Designing a minibinder against a PDDEXK-like domain

A histidine sits among the largely hydrophobic strands of this site, with an arginine nearby. The target is a putative exodeoxyribonuclease 8 PDDEXK-like domain-containing protein from Planctomycetota, and the binder has 69 residues. Every structure here is predicted, and every effect rests on a computed assessment of the interface rather than a measurement.

Target sequence: MRIDYFSPASGGGIVDLKTCDDLTYFEADARRYGYAHQLAFYRAVLAVARGGELFPVHLIAIEKKPPFRCGVWRFHDDALASAQRENEAAIARLRECQSRDQWPSGYEEARVFDFI

Starting binder: MSFSKDIAEFFIKVAVSASPKIRKEGAGVDAFLRALVAVYVDITGDEENAESFLEEMKEAVKEYEKLNQ

The two are predicted to dock like this:
Amino acid sequence: MRIDYFSPASGGGIVDLKTCDDLTYFEADARRYGYAHQLAFYRAVLAVARGGELFPVHLIAIEKKPPFRCGVWRFHDDALASAQRENEAAIARLRECQSRDQWPSGYEEARVFDFI
Amino acid sequence: MSFSKDIAEFFIKVAVSASPKIRKEGAGVDAFLRALVAVYVDITGDEENAESFLEEMKEAVKEYEKLNQ
Repeated sequence: MRIDYFSPASGGGIVDLKTCDDLTYFEADARRYGYAHQLAFYRAVLAVARGGELFPVHLIAIEKKPPFRCGVWRFHDDALASAQRENEAAIARLRECQSRDQWPSGYEEARVFDFI
Repeated sequence: MSFSKDIAEFFIKVAVSASPKIRKEGAGVDAFLRALVAVYVDITGDEENAESFLEEMKEAVKEYEKLNQ
């Protein structure tokens, strides 16, 4: 379950609040659900609205069951910047597809998985 | 109004507005408030006042709940 809270005006930045059943798996869930990309997007939108100011981003996860543990993360600026660049690339691809009325999936060629 | 005071007010507003939602979800409100104080300390560096700030949040949440029951 997600509860998002945001206030850029006070210097407290972006605070994203999640609830979960078991904090043990939360970091894997955060990567799976793309929270870094979501939060980098919010930060970028707010930076535009605030003249380029980049707000700190914190994520709080709180268990809904005993022992009701809590996790707190701050996203590293480099991680958010990397996610922002990936978002911008995806947006640029979308705009190019729209302008050419073509929608490649990125999987039109065979790919090789290299597992080590 | 100081930078730290503005940030403290922000976190009290978050505590008050989010605590009913957290309680409705069955999550721990006390754990949430401690998490908010941890974020406050991460931003401001103000470890000295962390525990008194936690108590201020608890009182604000309690007062809000009384007025809105």

The binder meets the target through its first two helices and the loop between them. Each trial makes substitutions in the working design, meaning the best binder so far.

Trial 1. Q: Does Ile7Val/Phe10Asp/Ile43Asn improve predicted binding? A: No; it is about the same, and the starting binder stays. In helix 1, Val7 keeps target Ser10 but loses Gly11, while Asp10 trades the ring's packing against target Tyr5, Ser7, Gly12 and Val15 for hydrogen bonds to Ser10. In helix 2, Asn43 likewise trades packing for a hydrogen bond to the target's Gly12 backbone. The polar contacts may offset the lost packing.

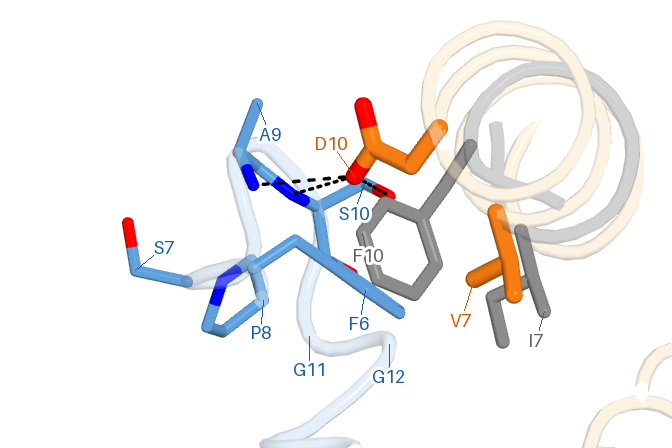
Phe10Asp and Ile7Val beside target Ser7, Ser10 and Gly12, with old side chains gray, new ones orange and target residues blue. In every panel, a dashed line is a polar contact in that particular model; the discussion ignores those that don't recur across predictions.

Trial 2. Q: What consequence does Leu36Met/Ala38Arg/Asp42Pro have for modelled binding? A: It becomes much weaker, with no reliable placement of the binder. All three lie in helix 2. Leu36 and Ala38 only graze the target, but Asp42 hydrogen-bonds to target His58 and forms a salt bridge with Arg74. Proline offers neither interaction and may distort the helix, though its share of the loss is unknown.

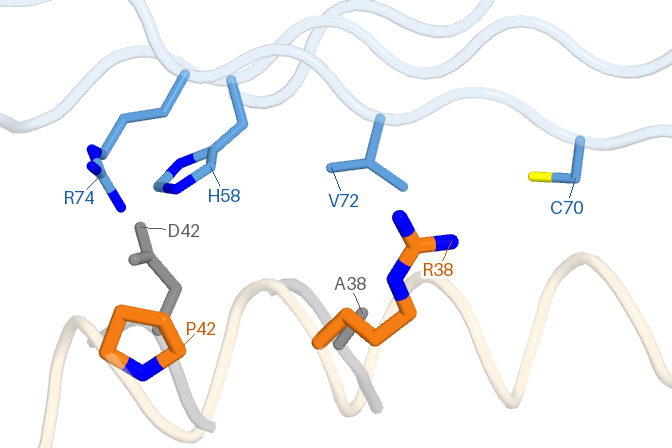
Ala38Arg and Asp42Pro near target His58, Val72 and Arg74.

Trial 3. Q: True or false: Asp6Asn/Val39Phe is predicted to outperform the working design. A: False; it falls far short and finds no convincing pose. Asp6 in helix 1 hardly reaches target Ser10, whereas Val39 in helix 2 rests against target His58 and Ile60. A phenyl ring may be too bulky there.

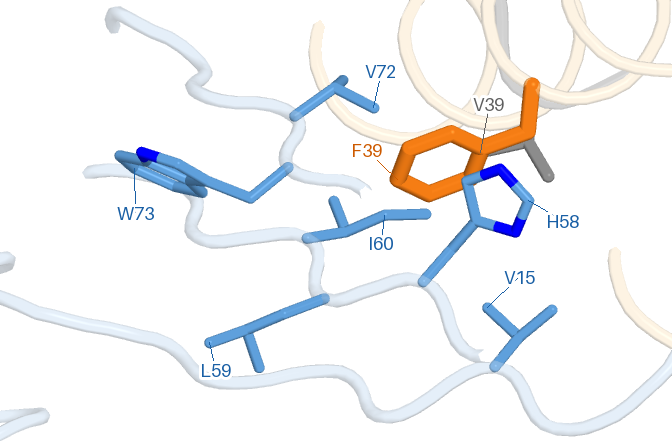
Val39Phe, laid onto the earlier design's pose, near target Val15, His58, Ile60 and Val72.

Trial 4. Q: Does Phe10Leu/Asp42Leu undermine the working design's predicted binding? A: Yes, severely, leaving the pose uncertain. Leu10 offers less surface than phenylalanine to target Tyr5 and Val15, and Leu42 cannot make polar bonds with target His58 or Arg74. Either could contribute.

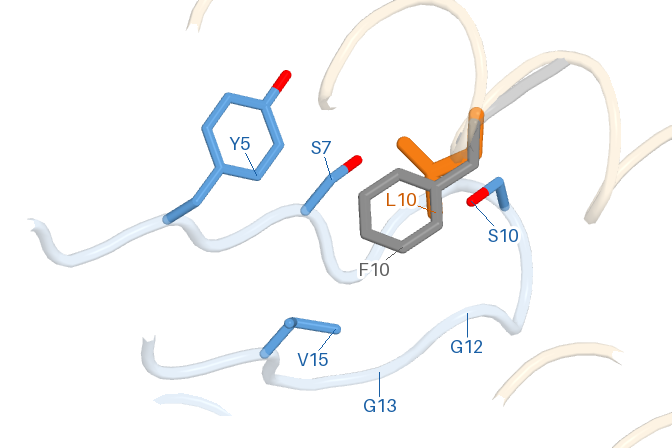
Phe10Leu, laid onto the earlier design's pose, near target Tyr5, Ser7 and Val15.

Trial 5. Q: What is the net effect of Ile7Leu/Gly28Asn/Val39Ile on computed binding? A: A net gain, and this becomes the working design. Ile39, one carbon larger than valine, keeps target His58 and Ile60 and adds Val15 and Val72. Loop residue Asn28 settles against target Phe68, which glycine only brushes, and Leu7 keeps target Ser10 but loses Gly11. Fuller packing on the strands is a plausible cause, although no substitution is tested alone.

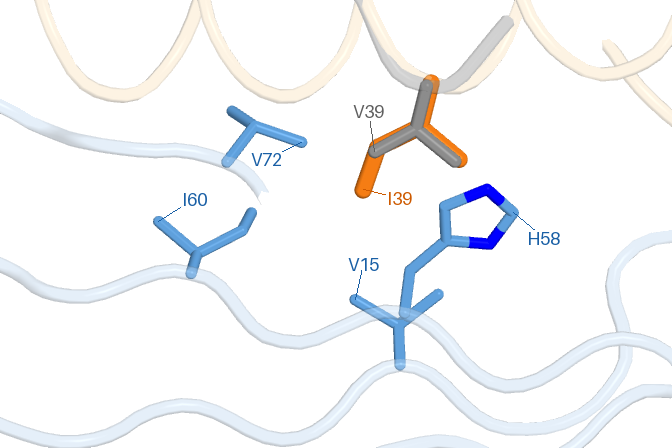
Val39Ile among target Val15, His58, Ile60 and Val72.

Trial 6. Q: Does Ala27Ile/Asp42Asn represent a predicted improvement? A: No, a large regression, with no dependable pose. Ala27 in the loop scarcely meets target Ile62, Glu63 and Phe68, and isoleucine adds bulk there. Asn42 keeps aspartate's shape but lacks the charge that pairs with target Arg74, which may be the costlier change.

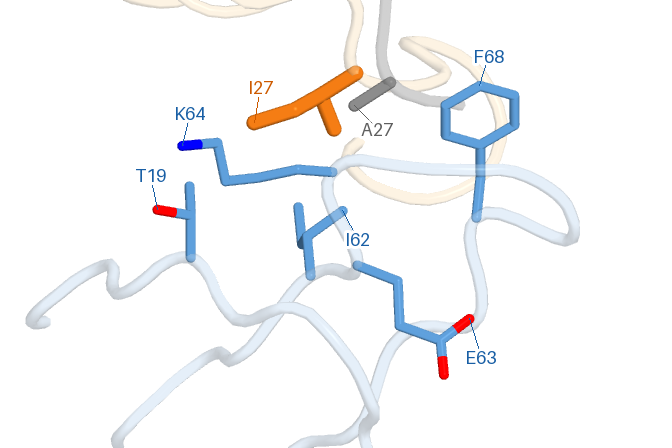
Ala27Ile near target Ile62, Glu63, Lys64 and Phe68.

Trial 7. Q: What does Asn28Trp/Asp42Ser do to predicted binding? A: It becomes much weaker. Trp28 lies against target Phe68 as asparagine does, gaining no new partner. Ser42 still hydrogen-bonds to target His58 but loses the Arg74 salt bridge, and some packing disappears elsewhere. The hydrogen bond alone may be insufficient, though the large tryptophan could also be responsible.

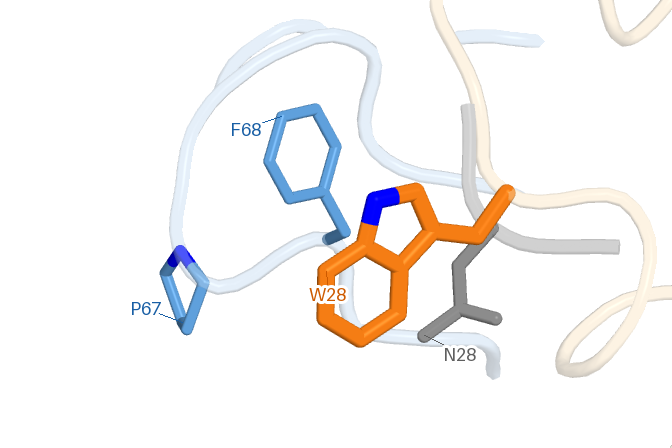
Asn28Trp beside target Pro67 and Phe68.

Trial 8. Q: True or false: Ala27Gly/Ala31Val is expected to bind better than the working design. A: False; it is expected to underperform. Position 27 stays marginal, Val31 in helix 2 meets target Cys70 just as alanine does, and binder Leu36 loses touch with target Ile60. A looser loop or valine's poorer fit to a helix might matter, but the contacts do not settle it.

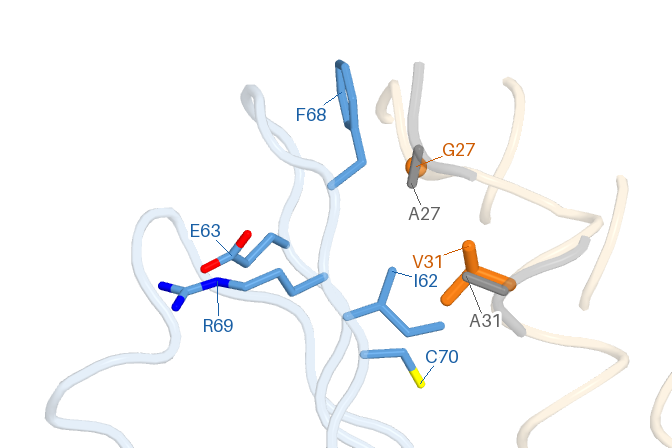
Ala31Val and Ala27Gly near target Ile62, Phe68 and Cys70.

Trial 9. Q: Does Phe3Glu/Ala27Leu undermine modelled binding? A: No, it keeps pace, and the working design stays. Position 3, near the binder's start, remains peripheral. Leu27 gains packing against target Ile62 and Lys64, and binder Asn28 adds a hydrogen bond to the target's Phe68 backbone, while Leu36 again leaves target Ile60. New contacts need not bring a net benefit.

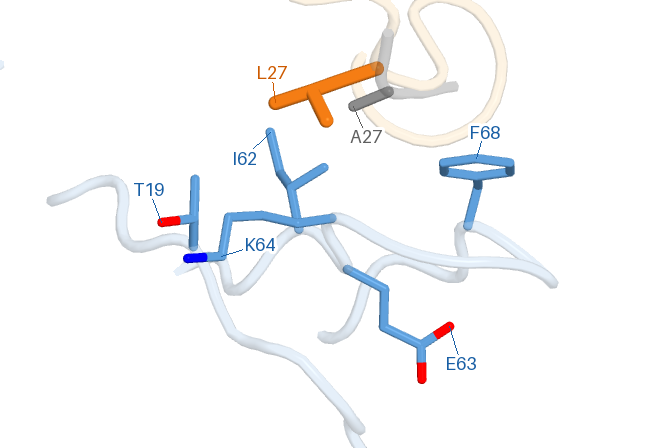
Ala27Leu near target Ile62, Lys64 and Phe68.

Trial 10. Q: What net effect is predicted for Leu7Arg/Ala18Arg? A: A large loss in binding. Arg7 leaves target Ser10 to pack and hydrogen-bond at Gly11, and Arg18 gives up alanine's contact with target Tyr5. Binder Phe10 loses some packing, and Ser17 loses its hydrogen bond to target Tyr5, suggesting that the long, charged side chains unsettle helix 1.

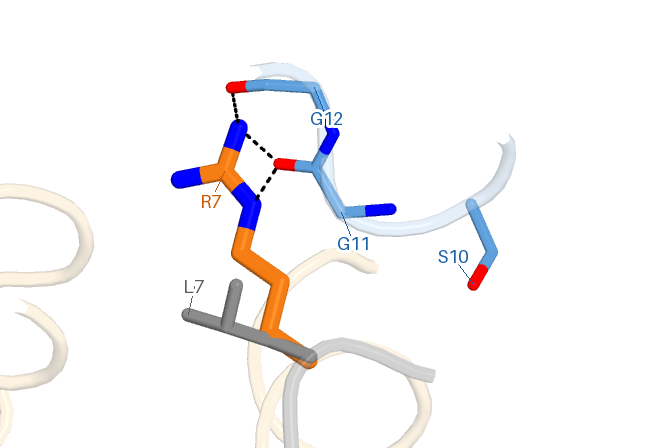
Leu7Arg beside target Ser10, Gly11 and Gly12.

Trial 11. Q: Does Phe3Met/Phe32Trp/Leu36Ser improve computed binding? A: No, it is a large regression, and the binder cannot be placed reliably. Phe3 is peripheral, but in helix 2 Phe32 covers target Leu17, Ile60 and Ile62, and Leu36 adjoins Ile60. Tryptophan may crowd this hydrophobic patch, while small, polar serine would cover it poorly.

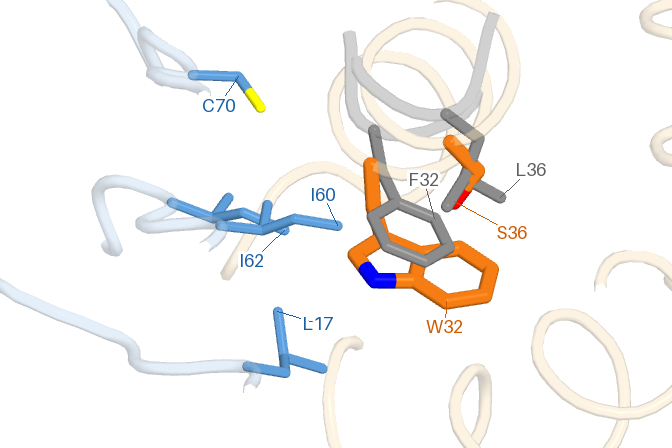
Phe32Trp and Leu36Ser near target Leu17, Ile60 and Ile62.

Trial 12. Q: What consequence does Ala38Val/Met57Leu have for predicted binding? A: It becomes stronger, and both substitutions join the working design. Val38 in helix 2 packs against target Val72, which alanine hardly reaches. Position 57 in helix 3 has no lasting target contact before or after. The added hydrophobic contact is the likelier explanation, but Leu57 could help through the fold.

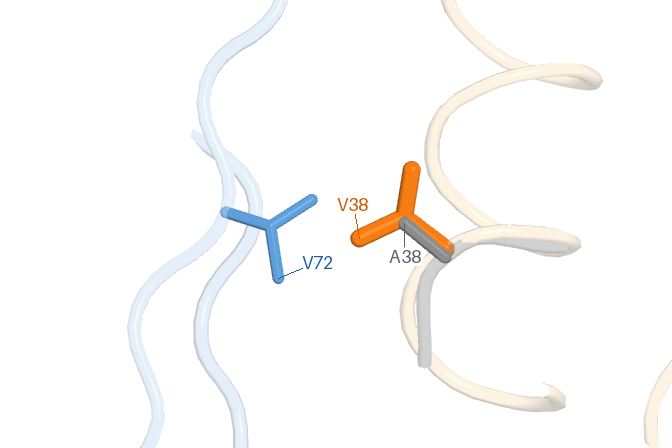
Ala38Val beside target Val72.

Trial 13. Q: True or false: Phe10His/Ala35Ser is predicted to beat the working design. A: False; it trails by a wide margin. Phe10 spans target Tyr5, Phe6, Ser7, Gly12 and Val15, whereas His10 rests only on Ala9. Ser35 in helix 2 keeps target Ile60 but brings a hydroxyl to a nonpolar surface. Both changes plausibly erode hydrophobic packing.

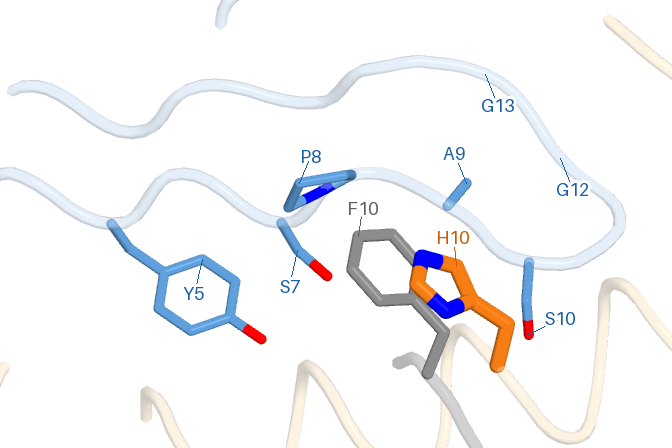
Phe10His near target Tyr5, Ser7, Ala9 and Gly12.

Trial 14. Q: Does Lys5Glu/Ser17Asn/Lys58Arg undermine the working design's computed binding? A: Yes, greatly. Binder positions 5 (helix 1) and 58 (helix 3) make no steady target contact in either form, and Asn17 keeps serine's packing and hydrogen bond with target Tyr5. Leu36 loses target Ile60, but that also happens in the tie of trial 9, so the contacts leave this result unexplained.

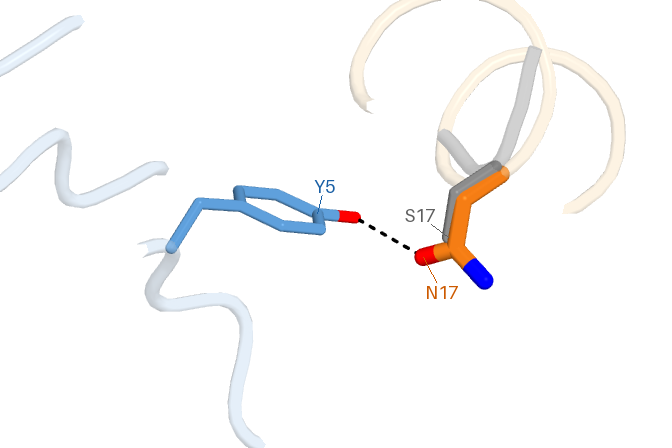
Ser17Asn beside target Tyr5.

Trial 15. Q: What is the net effect of Phe10Asn/Ile43Val on modelled binding? A: A net loss. Asn10 exchanges the ring's broad contact for packing and a backbone hydrogen bond at target Phe6. The shorter Val43 gives up packing against target Gly12, Pro56 and His58. The binder shifts, and helix 1 loses further contacts with target Tyr5 and Ser10, which gains elsewhere apparently do not repay.

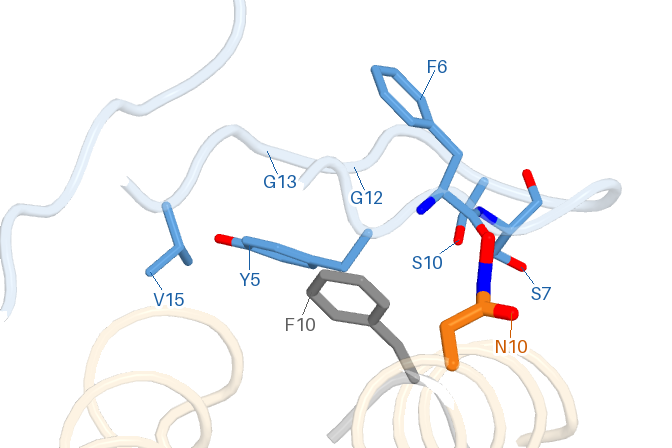
Phe10Asn near target Tyr5, Phe6, Ser7 and Val15.

Trial 16. Q: Is Lys21Tyr/Ile22Tyr/Ile43Tyr an improvement in predicted binding? A: No, a large regression, without a trustworthy pose. In helix 1, Lys21 only skims the target, while Ile22 touches target Met1 and Ile62. Ile43 fits against target Gly12, Pro56 and His58. Tyrosine may be too large for either isoleucine's place.

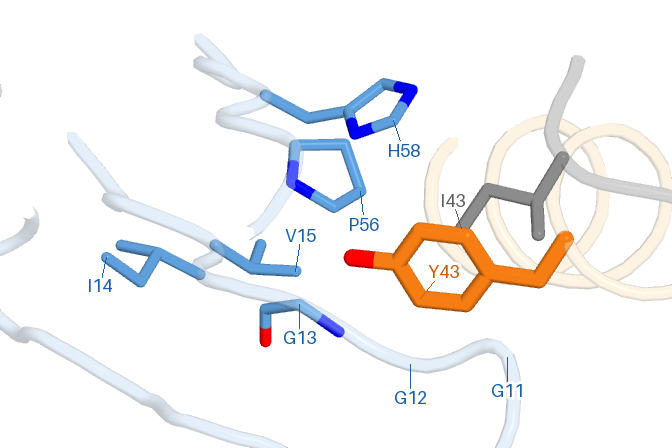
Ile43Tyr near target Gly12, Pro56 and His58.

Trial 17. Q: What consequence does Gly26Arg/Ile39Leu/Asp42Pro have for expected binding? A: It becomes weaker. Arg26 in the loop, like glycine, only brushes target Phe68. The differently branched Leu39 loses target Ile60, and Pro42 loses the bonds to target His58 and Arg74, both plausible costs. A pose survives here, so proline alone may not explain the collapse in trial 2.

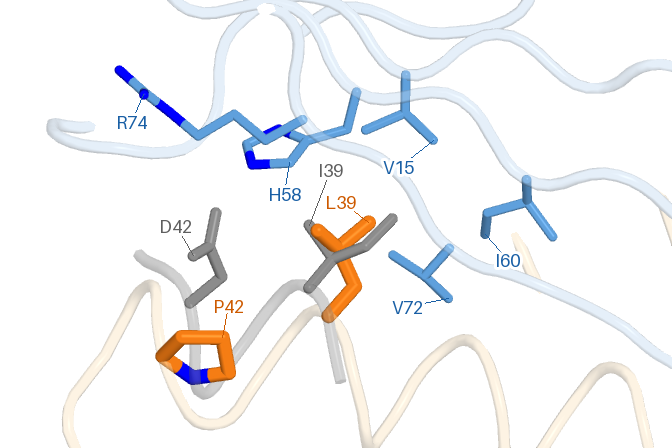
Ile39Leu and Asp42Pro near target His58, Ile60, Val72 and Arg74.

The best design overall comes from trial 12. It carries Ile7Leu/Gly28Asn/Ala38Val/Val39Ile/Met57Leu and is predicted to bind far better than the start, with a confidently modelled interface.

Final binder: MSFSKDLAEFFIKVAVSASPKIRKEGANVDAFLRALVVIYVDITGDEENAESFLEELKEAVKEYEKLNQ

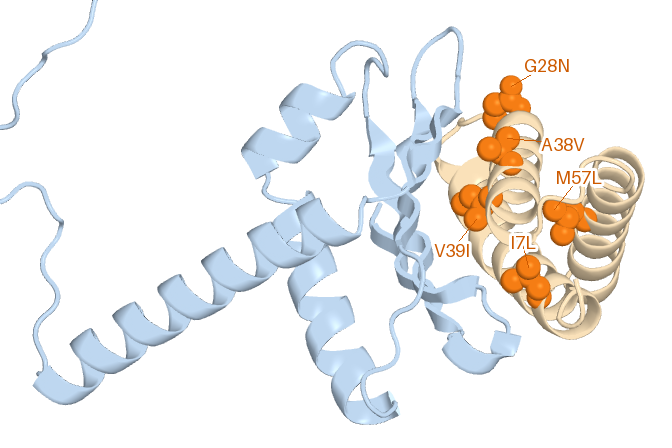
The final complex, with the target pale blue, the binder pale orange and side chains that differ from the start as orange spheres.

The predictions favor a closely fitted hydrophobic face on binder helix 2: Phe32 over target Leu17, Ile60 and Ile62, alanines at 31 and 35, and medium aliphatic side chains at 36, 38, 39 and 43. Both gains include a modest enlargement that reaches target Val72. Beside this face they favor Asp42, paired with target His58 and Arg74. Every variant replacing it fares worse, although always alongside other substitutions.

On helix 1, the favored design has Phe10, Val14, Ser17 and Ala18 around target Tyr5, with Leu7 against target Ser10. A hydrogen-bonding Asp10 does tie in one combination, so the ring is not the only option. In the loop, Asn28 meets target Phe68. The predictions argue against losing the negative charge at 42, adding aromatic bulk at 32, 39 or 43, placing serine against target Ile60, or putting arginines at 7 and 18, with each caution inferred from substitutions made together.